# Fitting a nanobody to the helix and strands of a nuclease

A phenylalanine stood out from a helix of the target, a nuclease from Oscillatoriales, with nanobody tyrosines resting against it. Beside that helix, the site continued across strands that mixed acidic and nonpolar side chains. Every structure and effect on binding described here is a presumably sensible estimate from structure prediction, and none was measured.

The target sequence, possibly one domain of the protein: MNLTNLEIFEQLHEAVKGLLWMSESDYTFEALIWEFGEKISLDNEVVLKITKHSLDTPVKVIEFDSFFQWAITPKNWHNSEDADTVNRYQELVRIMKQYLSDLKVYKVGEIEIDVYIIGKTDVGDYAGLATVSIET

The starting nanobody: EVQLVESGGGVVQPGGSLRLSCAASGFRLIYNDMSWVRQAPGKGPEWVSSISYDGSKTLYADSVKGRFTISRDNSKNTLYLQMNSLRPEDTALYYCAKEGVGRRGYDYSSQGTLVTVSS

The predicted pose of the binder on its target:
């Protein structure tokens, strides 16, 4: 019934193809899988280690729905391209919620923030997305 | 522990061929786009070729198109570069790299294997 880790990865990869996270600069998304070989609870230290950040790097944890709220919200002034982008974000959120649990957003660093949007797969591994947000 | 270990370098005559291998451990190649990069003596790194996680898309620097072929065998967790019609200007240290998430460049790279093309 449930997708394999590879199938989840492929769904995420296709869903973000050509999609940009729009902050002060636009960045692509990349799909990722974290397979630990044993059950590990994901926390800030684990995220810093696997992403090769120093352990003193600032981390902010954001609720998944809050992070995407602006991106999935249509606005009256949106043109057709904007509306298509909102639809793509809405579909991305639907896919991530369908296949992943305990979704969280890890914002790592300051100004040029590495963003990891991560949830737990049914087999206890982690999958999600990475991007960059510029916030000055 | 993530490691990339390459092999297959050596000295070859112009027009010759070599096949480089890069074995990965500590992570699975199937989830990762991979690249070959080279660095000639006294020069900066030069991107050579990239391959998507499933092998469906390959890209080449103009200087190697038609001569080099990137491939992967995900069941063996290994990346390959077949280099044909080698030229003296291909002389460089060749290394494989796992592309980083986002725009941070390469997460991991191998130490490199020297390819020398001379008569």
């Amino acid at each position: 019934m449930n997708l394999t880790n590879l199938e989840i990865f492929e769904q995420l990869h296709e869903a973000v193809k050509g999609l940009l996270w729009m902050s002060e600069s636009d960045y692509t998304f990349e799909a990722l899988i974290w397979e630990f070989g044993e059950k590990i609870s994901l926390d800030n230290e684990v995220v810093l280690k696997i992403t090769k950040h120093s352990l003193d790097t600032p981390v902010k944890v954001i609720e998944f729905d809050s992070f995407f709220q602006w991106a999935i919200t249509p606005k009256n002034w949106h043109n057709s391209e904007d509306a298509d982008t909102v639809n793509r974000y809405q579909e991305l959120v639907r896919i991530m919620k369908q296949y992943l649990s305990d979704l969280k957003v890890y914002k790592v660093g300051e100004i040029e923030i590495d963003v990891y949007i991560i949830g737990k797969t049914d087999v206890g591994d982690y999958a999600g997305l990475a991007t960059v947000s510029i916030e000055t | 522990e993530v490691q990339l270990v390459e092999s297959g370098g050596g000295v070859v005559q112009p027009g010759g061929s070599l096949r480089l291998s890069c074995a990965a451990s500590g992570f699975r190649l199937i989830y990762n786009d991979m690249s070959w990069v080279r660095q000639a003596p006294g020069k900066g790194p030069e991107w050579v070729s990239s391959i998507s996680y499933d092998g469906s898309k390959t890209l080449y620097a103009d200087s190697v198109k038609g001569r080099f072929t990137i491939s992967r065998d995900n069941s063996k967790n290994t990346l390959y570069l077949q280099m044909n019609s080698l030229r003296p200007e291909d002389t460089a240290l060749y290394y494989c790299a796992k592309e980083g998430v986002g725009r941070r460049g390469y997460d991991y790279s191998s130490q490199g294997t020297l390819v020398t093309v001379s008569s």

Numbering runs sequentially along each chain and follows no antibody scheme. At the start, binder I30, Y31 and Y53 lay against the helix, with both tyrosines on the phenylalanine, target F9. The binder's long third loop crossed the strands, where its R103 and R104 paired with target E112 and D114, respectively. Each round mutated the best design so far, the incumbent, and was compared with it.

## The third loop over the strands

Round 1 combined V to K at position 101 with G to V at position 102, and the pair was predicted to boost binding. Binder V101 had rested on target A130, whereas K101 only grazed target T28, F29 and E30. Binder G102 had made a backbone hydrogen bond to target E30, and V102 packed against target T131.

Valine may have filled space that glycine left empty, and lysine may have suited the acidic surroundings, but neither mutation was tested alone. The double mutant became the incumbent.

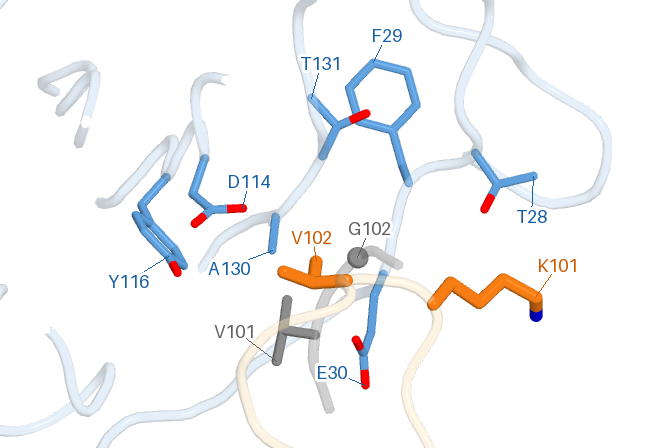
V to K at position 101 and G to V at position 102 near target T28, F29, E30, A130 and T131, with old side chains gray, new ones orange and target residues blue. Dashes in these pictures mark polar contacts in a single prediction; only those that persist from model to model count as bonds in the text.

## The helix and its surroundings

In round 2, L to I at position 29 left predicted binding essentially unchanged. Neither side chain kept a contact with the target, so exchanging these similar nonpolar residues probably altered little. The incumbent kept L29.

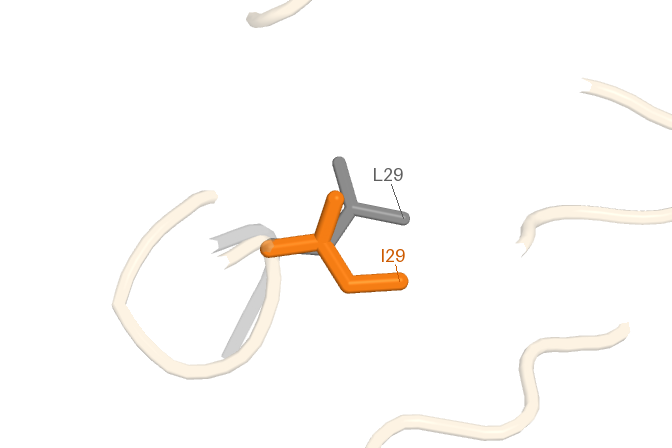
L to I at position 29, with no target residue near enough to draw.

Round 3 paired Y to S at position 53 with E to R at position 99, which was predicted to diminish binding sharply. Binder Y53 had lain against target F9, E10 and H13, while binder E99 had no lasting partner on the target. The variant could not be placed reliably, so its contacts were unknown. Losing the ring was a plausible cause, though the charge reversal might also have mattered. Both mutations were dropped.

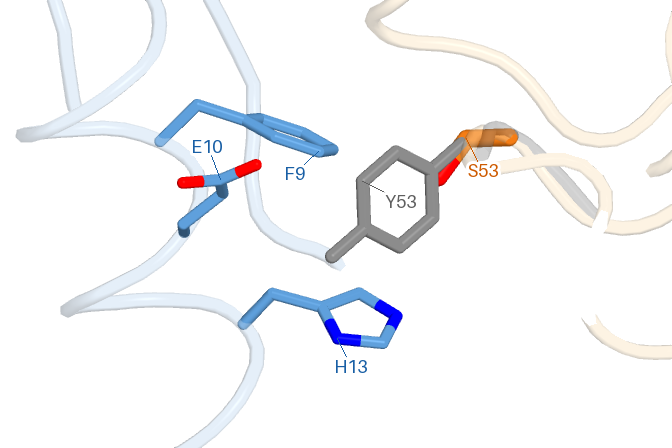
Y to S at position 53 beside target F9, E10 and H13, with the variant laid onto the earlier design's pose.

R to S at position 28, in round 4, made no appreciable difference to predicted binding. The arginine's salt bridge to target E35 gave way to a serine hydrogen bond with the same residue, and binder K101 gained a hydrogen bond to target H13. These polar contacts may have made up for the lost charge pair. R28 stayed.

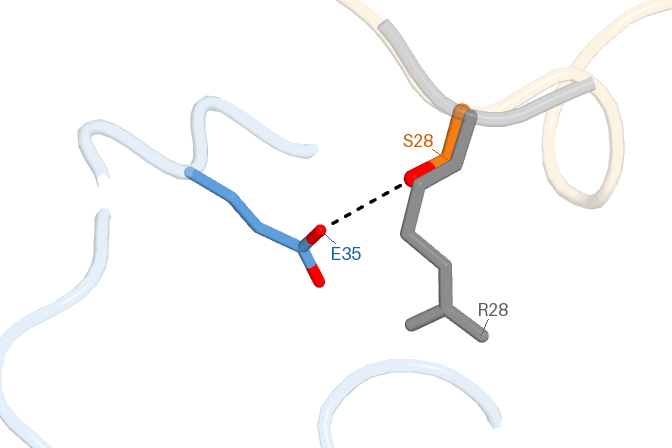
R to S at position 28 beside target E35.

Round 5 tried Y to D at position 53, a mutation predicted to diminish binding greatly. The tyrosine's packing against target F9, E10 and H13 was not replaced by any dependable bound arrangement. Aspartate offers little nonpolar surface and might also have been repelled by target E10. The variant was rejected, and it showed that a change at position 53 alone could produce a loss like that of round 3.

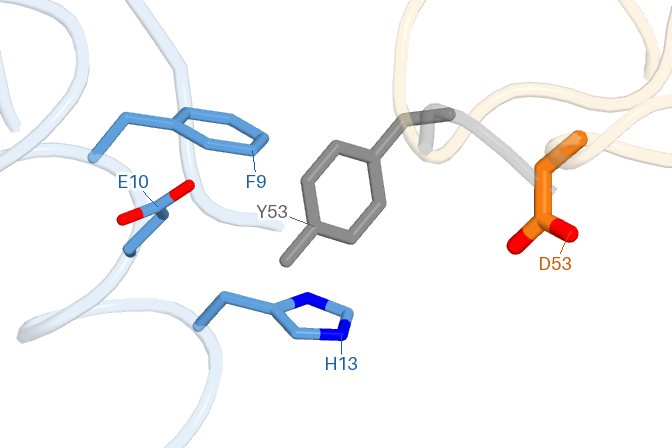
Y to D at position 53 with target F9, E10 and H13.

Together, Y to R at position 31 and K to N at position 101 were predicted to diminish binding in round 6. Binder Y31 had nestled among target N5, L6, F9, I33 and E35 and hydrogen-bonded to E35, whereas binder K101 had only brushed target T28, F29 and E30. The variant's placement was uncertain. The tyrosine had more to lose, but the paired mutations could not be judged separately, and neither was kept.

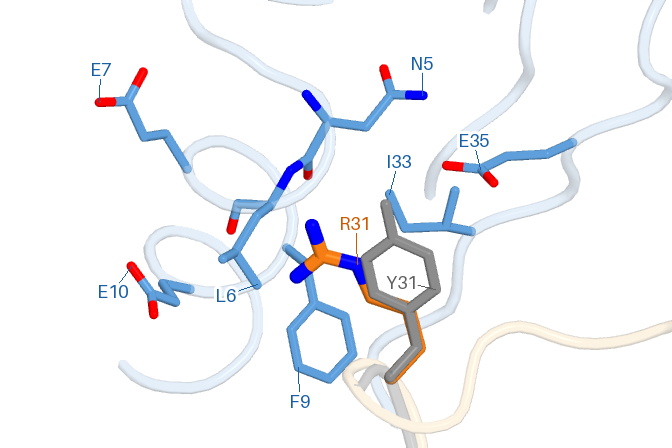
Y to R at position 31 among target N5, L6, F9, I33 and E35, with the variant laid onto the earlier design's pose.

In round 7, Y to R at position 53 was predicted to diminish binding severely. Arginine is long and could in principle pair with target E10, yet no trustworthy complex emerged. With both charges now disfavored here, the likelier need was a flat ring against target F9 and H13. The incumbent stood.

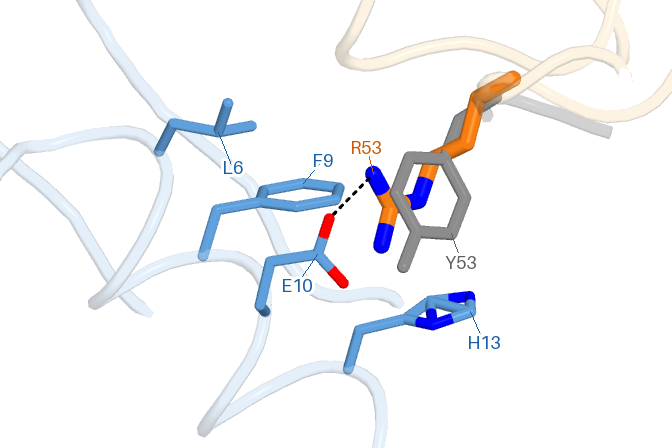
Y to R at position 53 near target L6, F9, E10 and H13.

## The acidic patch and the helix face

Round 8 changed R to H at position 104, and predicted binding held about level. Binder R104 had packed against target H53 and D114, forming a hydrogen bond with the former and a salt bridge with the latter. The histidine held no persistent contact. An exposed salt bridge can be worth little because water competes for both charges, which may explain the tolerance. R104 was retained.

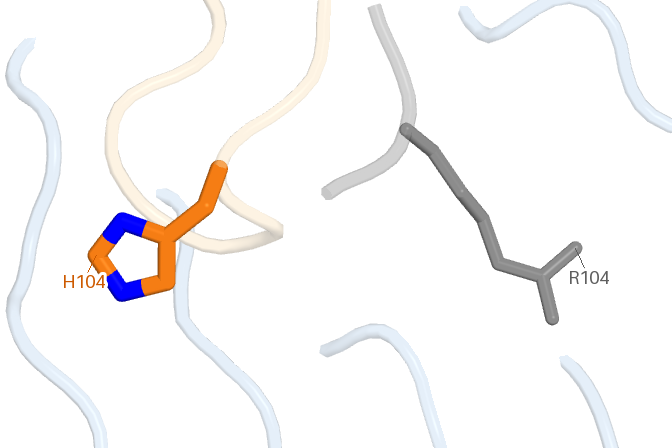
R to H at position 104, with the old binder laid onto the new pose and no target residue near enough to draw.

Y to L at position 31, the mutation of round 9, was predicted to diminish binding. Leucine is nonpolar, but it lacks both the ring that had lain by target L6, F9 and I33 and a hydroxyl to offer target E35. The variant had no well-defined position on the target, leaving open which loss mattered more. It was set aside.

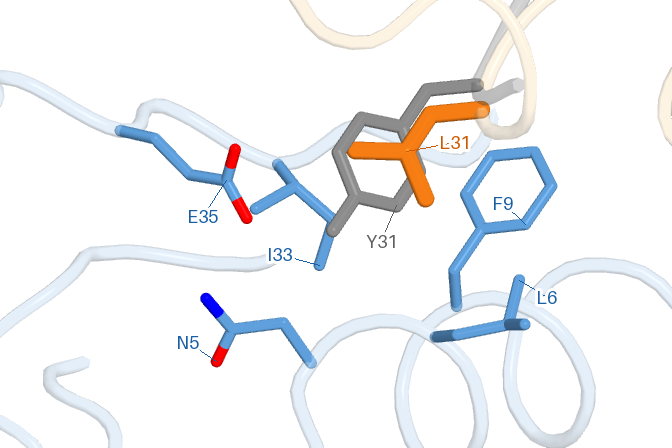
Y to L at position 31 among target N5, L6, F9, I33 and E35.

Round 10 introduced Y to N at position 53 and was predicted to diminish binding by a wide margin. Once more, the ring on target F9, E10 and H13 was gone and the complex could not be modelled with confidence. Since asparagine is neutral, unwanted charge could not account for all the losses at this position, whereas missing aromatic packing could. Y53 remained.

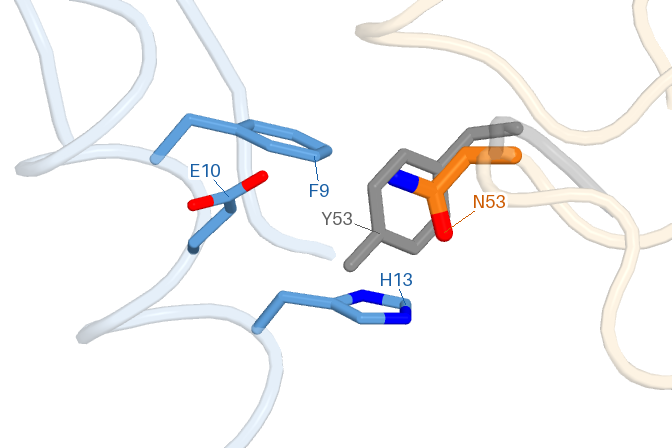
Y to N at position 53 with target F9, E10 and H13.

For round 11, G to P at position 100 came with R to S at position 104, and the combination was predicted to diminish binding. Proline, like glycine, only skimmed target E30. Serine gave up the arginine's bonds to target H53 and D114 for glancing contact with target I50, T51 and Y116, while binder R103 came to rest on target D114.

Round 8 had suggested that R104 was dispensable, so proline's restriction of the loop backbone was a reasonable suspect, although serine need not behave like histidine. Neither mutation was carried forward.

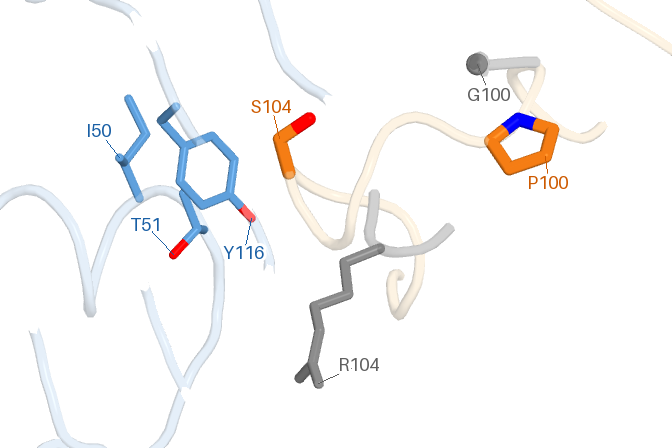
G to P at position 100 and R to S at position 104 with target I50, T51 and Y116, the old binder laid onto the new pose.

In round 12, Y to V at position 31 was predicted to diminish binding steeply. No reliable placement was found, but a short, branched valine presumably could not span the surface from target N5 and F9 to I33 and E35 as tyrosine had. The longer leucine had cost less, which suggested that reach mattered. The incumbent kept Y31.

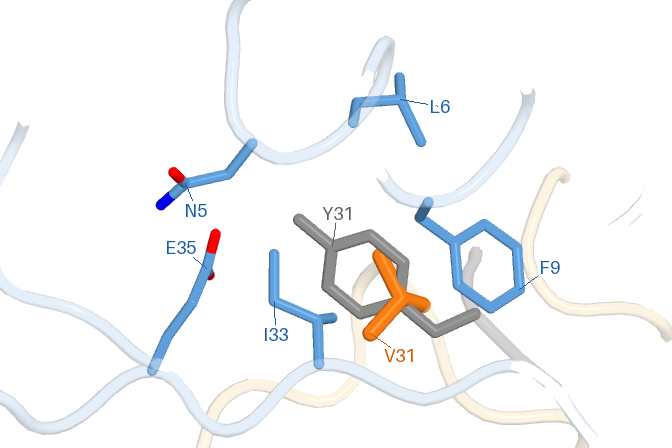
Y to V at position 31 among target N5, L6, F9, I33 and E35.

## The binder loops in and around the contact surface

Round 13 made the mutation D to S at position 33, which was predicted to boost binding strongly. Neither residue had a steady contact with the target, but binder K101 gained a hydrogen bond to the backbone of target A31 and packed against target L32.

The effect therefore seemed indirect. The aspartate may have drawn the lysine away from the target, or its charge may have been unwelcome near an acidic surface. The S33 variant became the incumbent.

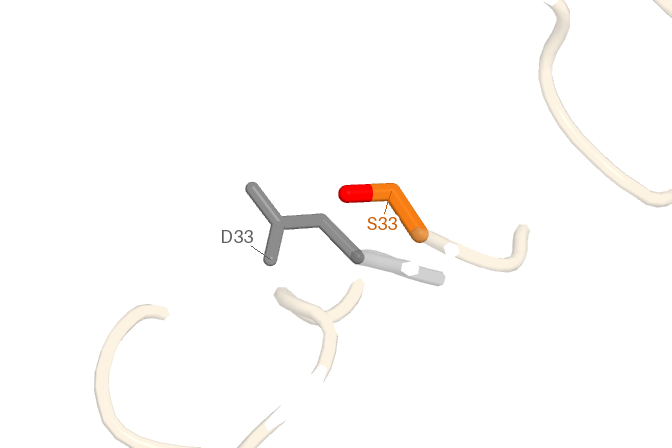
D to S at position 33, with no target residue near enough to draw.

I to T at position 30 followed in round 14 and was predicted to diminish binding heavily. Both side chains leaned on target L6, so the contacts alone did not explain the loss. Threonine is smaller and more polar, and it may have covered the leucine less well or supported its own loop differently. I30 was kept.

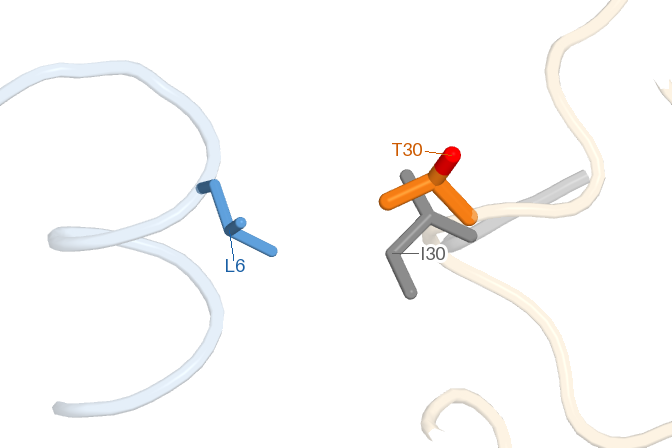
I to T at position 30 beside target L6.

In round 15, G to R at position 100 was predicted to boost binding. The glycine had no stable contact in the incumbent, whereas the arginine formed a salt bridge with target D114. Its long, positive side chain probably suited this acidic patch. The position evidently did not require glycine, so any harm from proline in round 11 may have been particular to proline. R100 joined the incumbent.

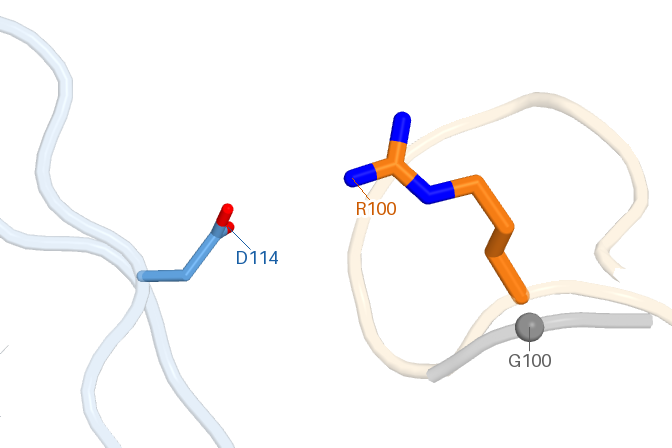
G to R at position 100 beside target D114.

Round 16 tested S to N at position 52, with no real change in predicted binding. Neither small polar residue engaged the target consistently, so there was apparently little to gain or lose. The incumbent kept S52.

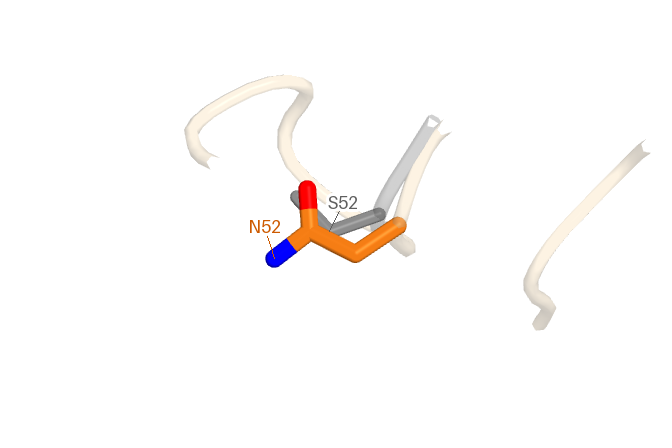
S to N at position 52, with no target residue near enough to draw.

## The whole interface

The best design overall was the incumbent from round 15: EVQLVESGGGVVQPGGSLRLSCAASGFRLIYNSMSWVRQAPGKGPEWVSSISYDGSKTLYADSVKGRFTISRDNSKNTLYLQMNSLRPEDTALYYCAKERKVRRGYDYSSQGTLVTVSS

It carried D to S at position 33, G to R at position 100, V to K at position 101 and G to V at position 102. Together these were predicted to boost binding greatly over the start, and the interface was modelled with confidence.

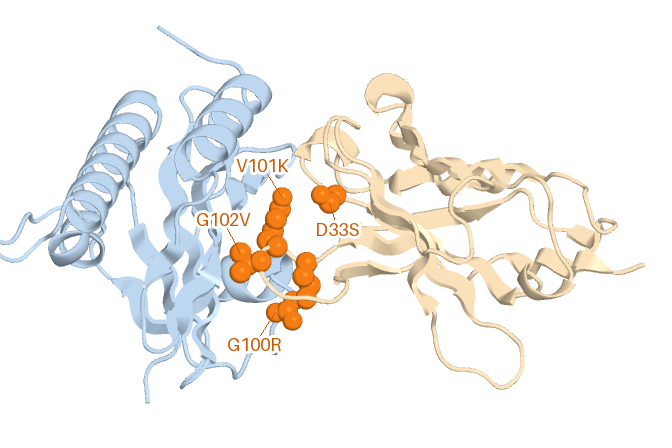
The whole final complex, with the target pale blue, the binder pale orange and side chains that differ from the start as orange spheres.

On the helix, the predictions favored aromatic and nonpolar side chains: binder Y31 against target L6 and F9 with a hydrogen bond to nearby E35, binder Y53 against target F9 and H13, and binder I30 on target L6. They disfavored small polar or charged residues at position 53, aliphatic residues at position 31 and threonine at position 30. Other aromatic residues were not tried.

Over the strands, they favored a positive loop with a nonpolar center. Binder R100 paired with target D114, and binder R103 with target E112 and D114. Between them, binder K101 reached the backbone of target A31, while binder V102 lay against target Y27, E30, A130, T131 and V132. Binder positions 28, 29, 52 and 104 tolerated the single mutations tried, but proline at 100 combined with serine at 104 was disfavored.

For this target, then, the predictions favored keeping both tyrosines and the isoleucine on the helix, meeting the acidic strands with long basic side chains, and choosing neutral serine over aspartate at binder position 33.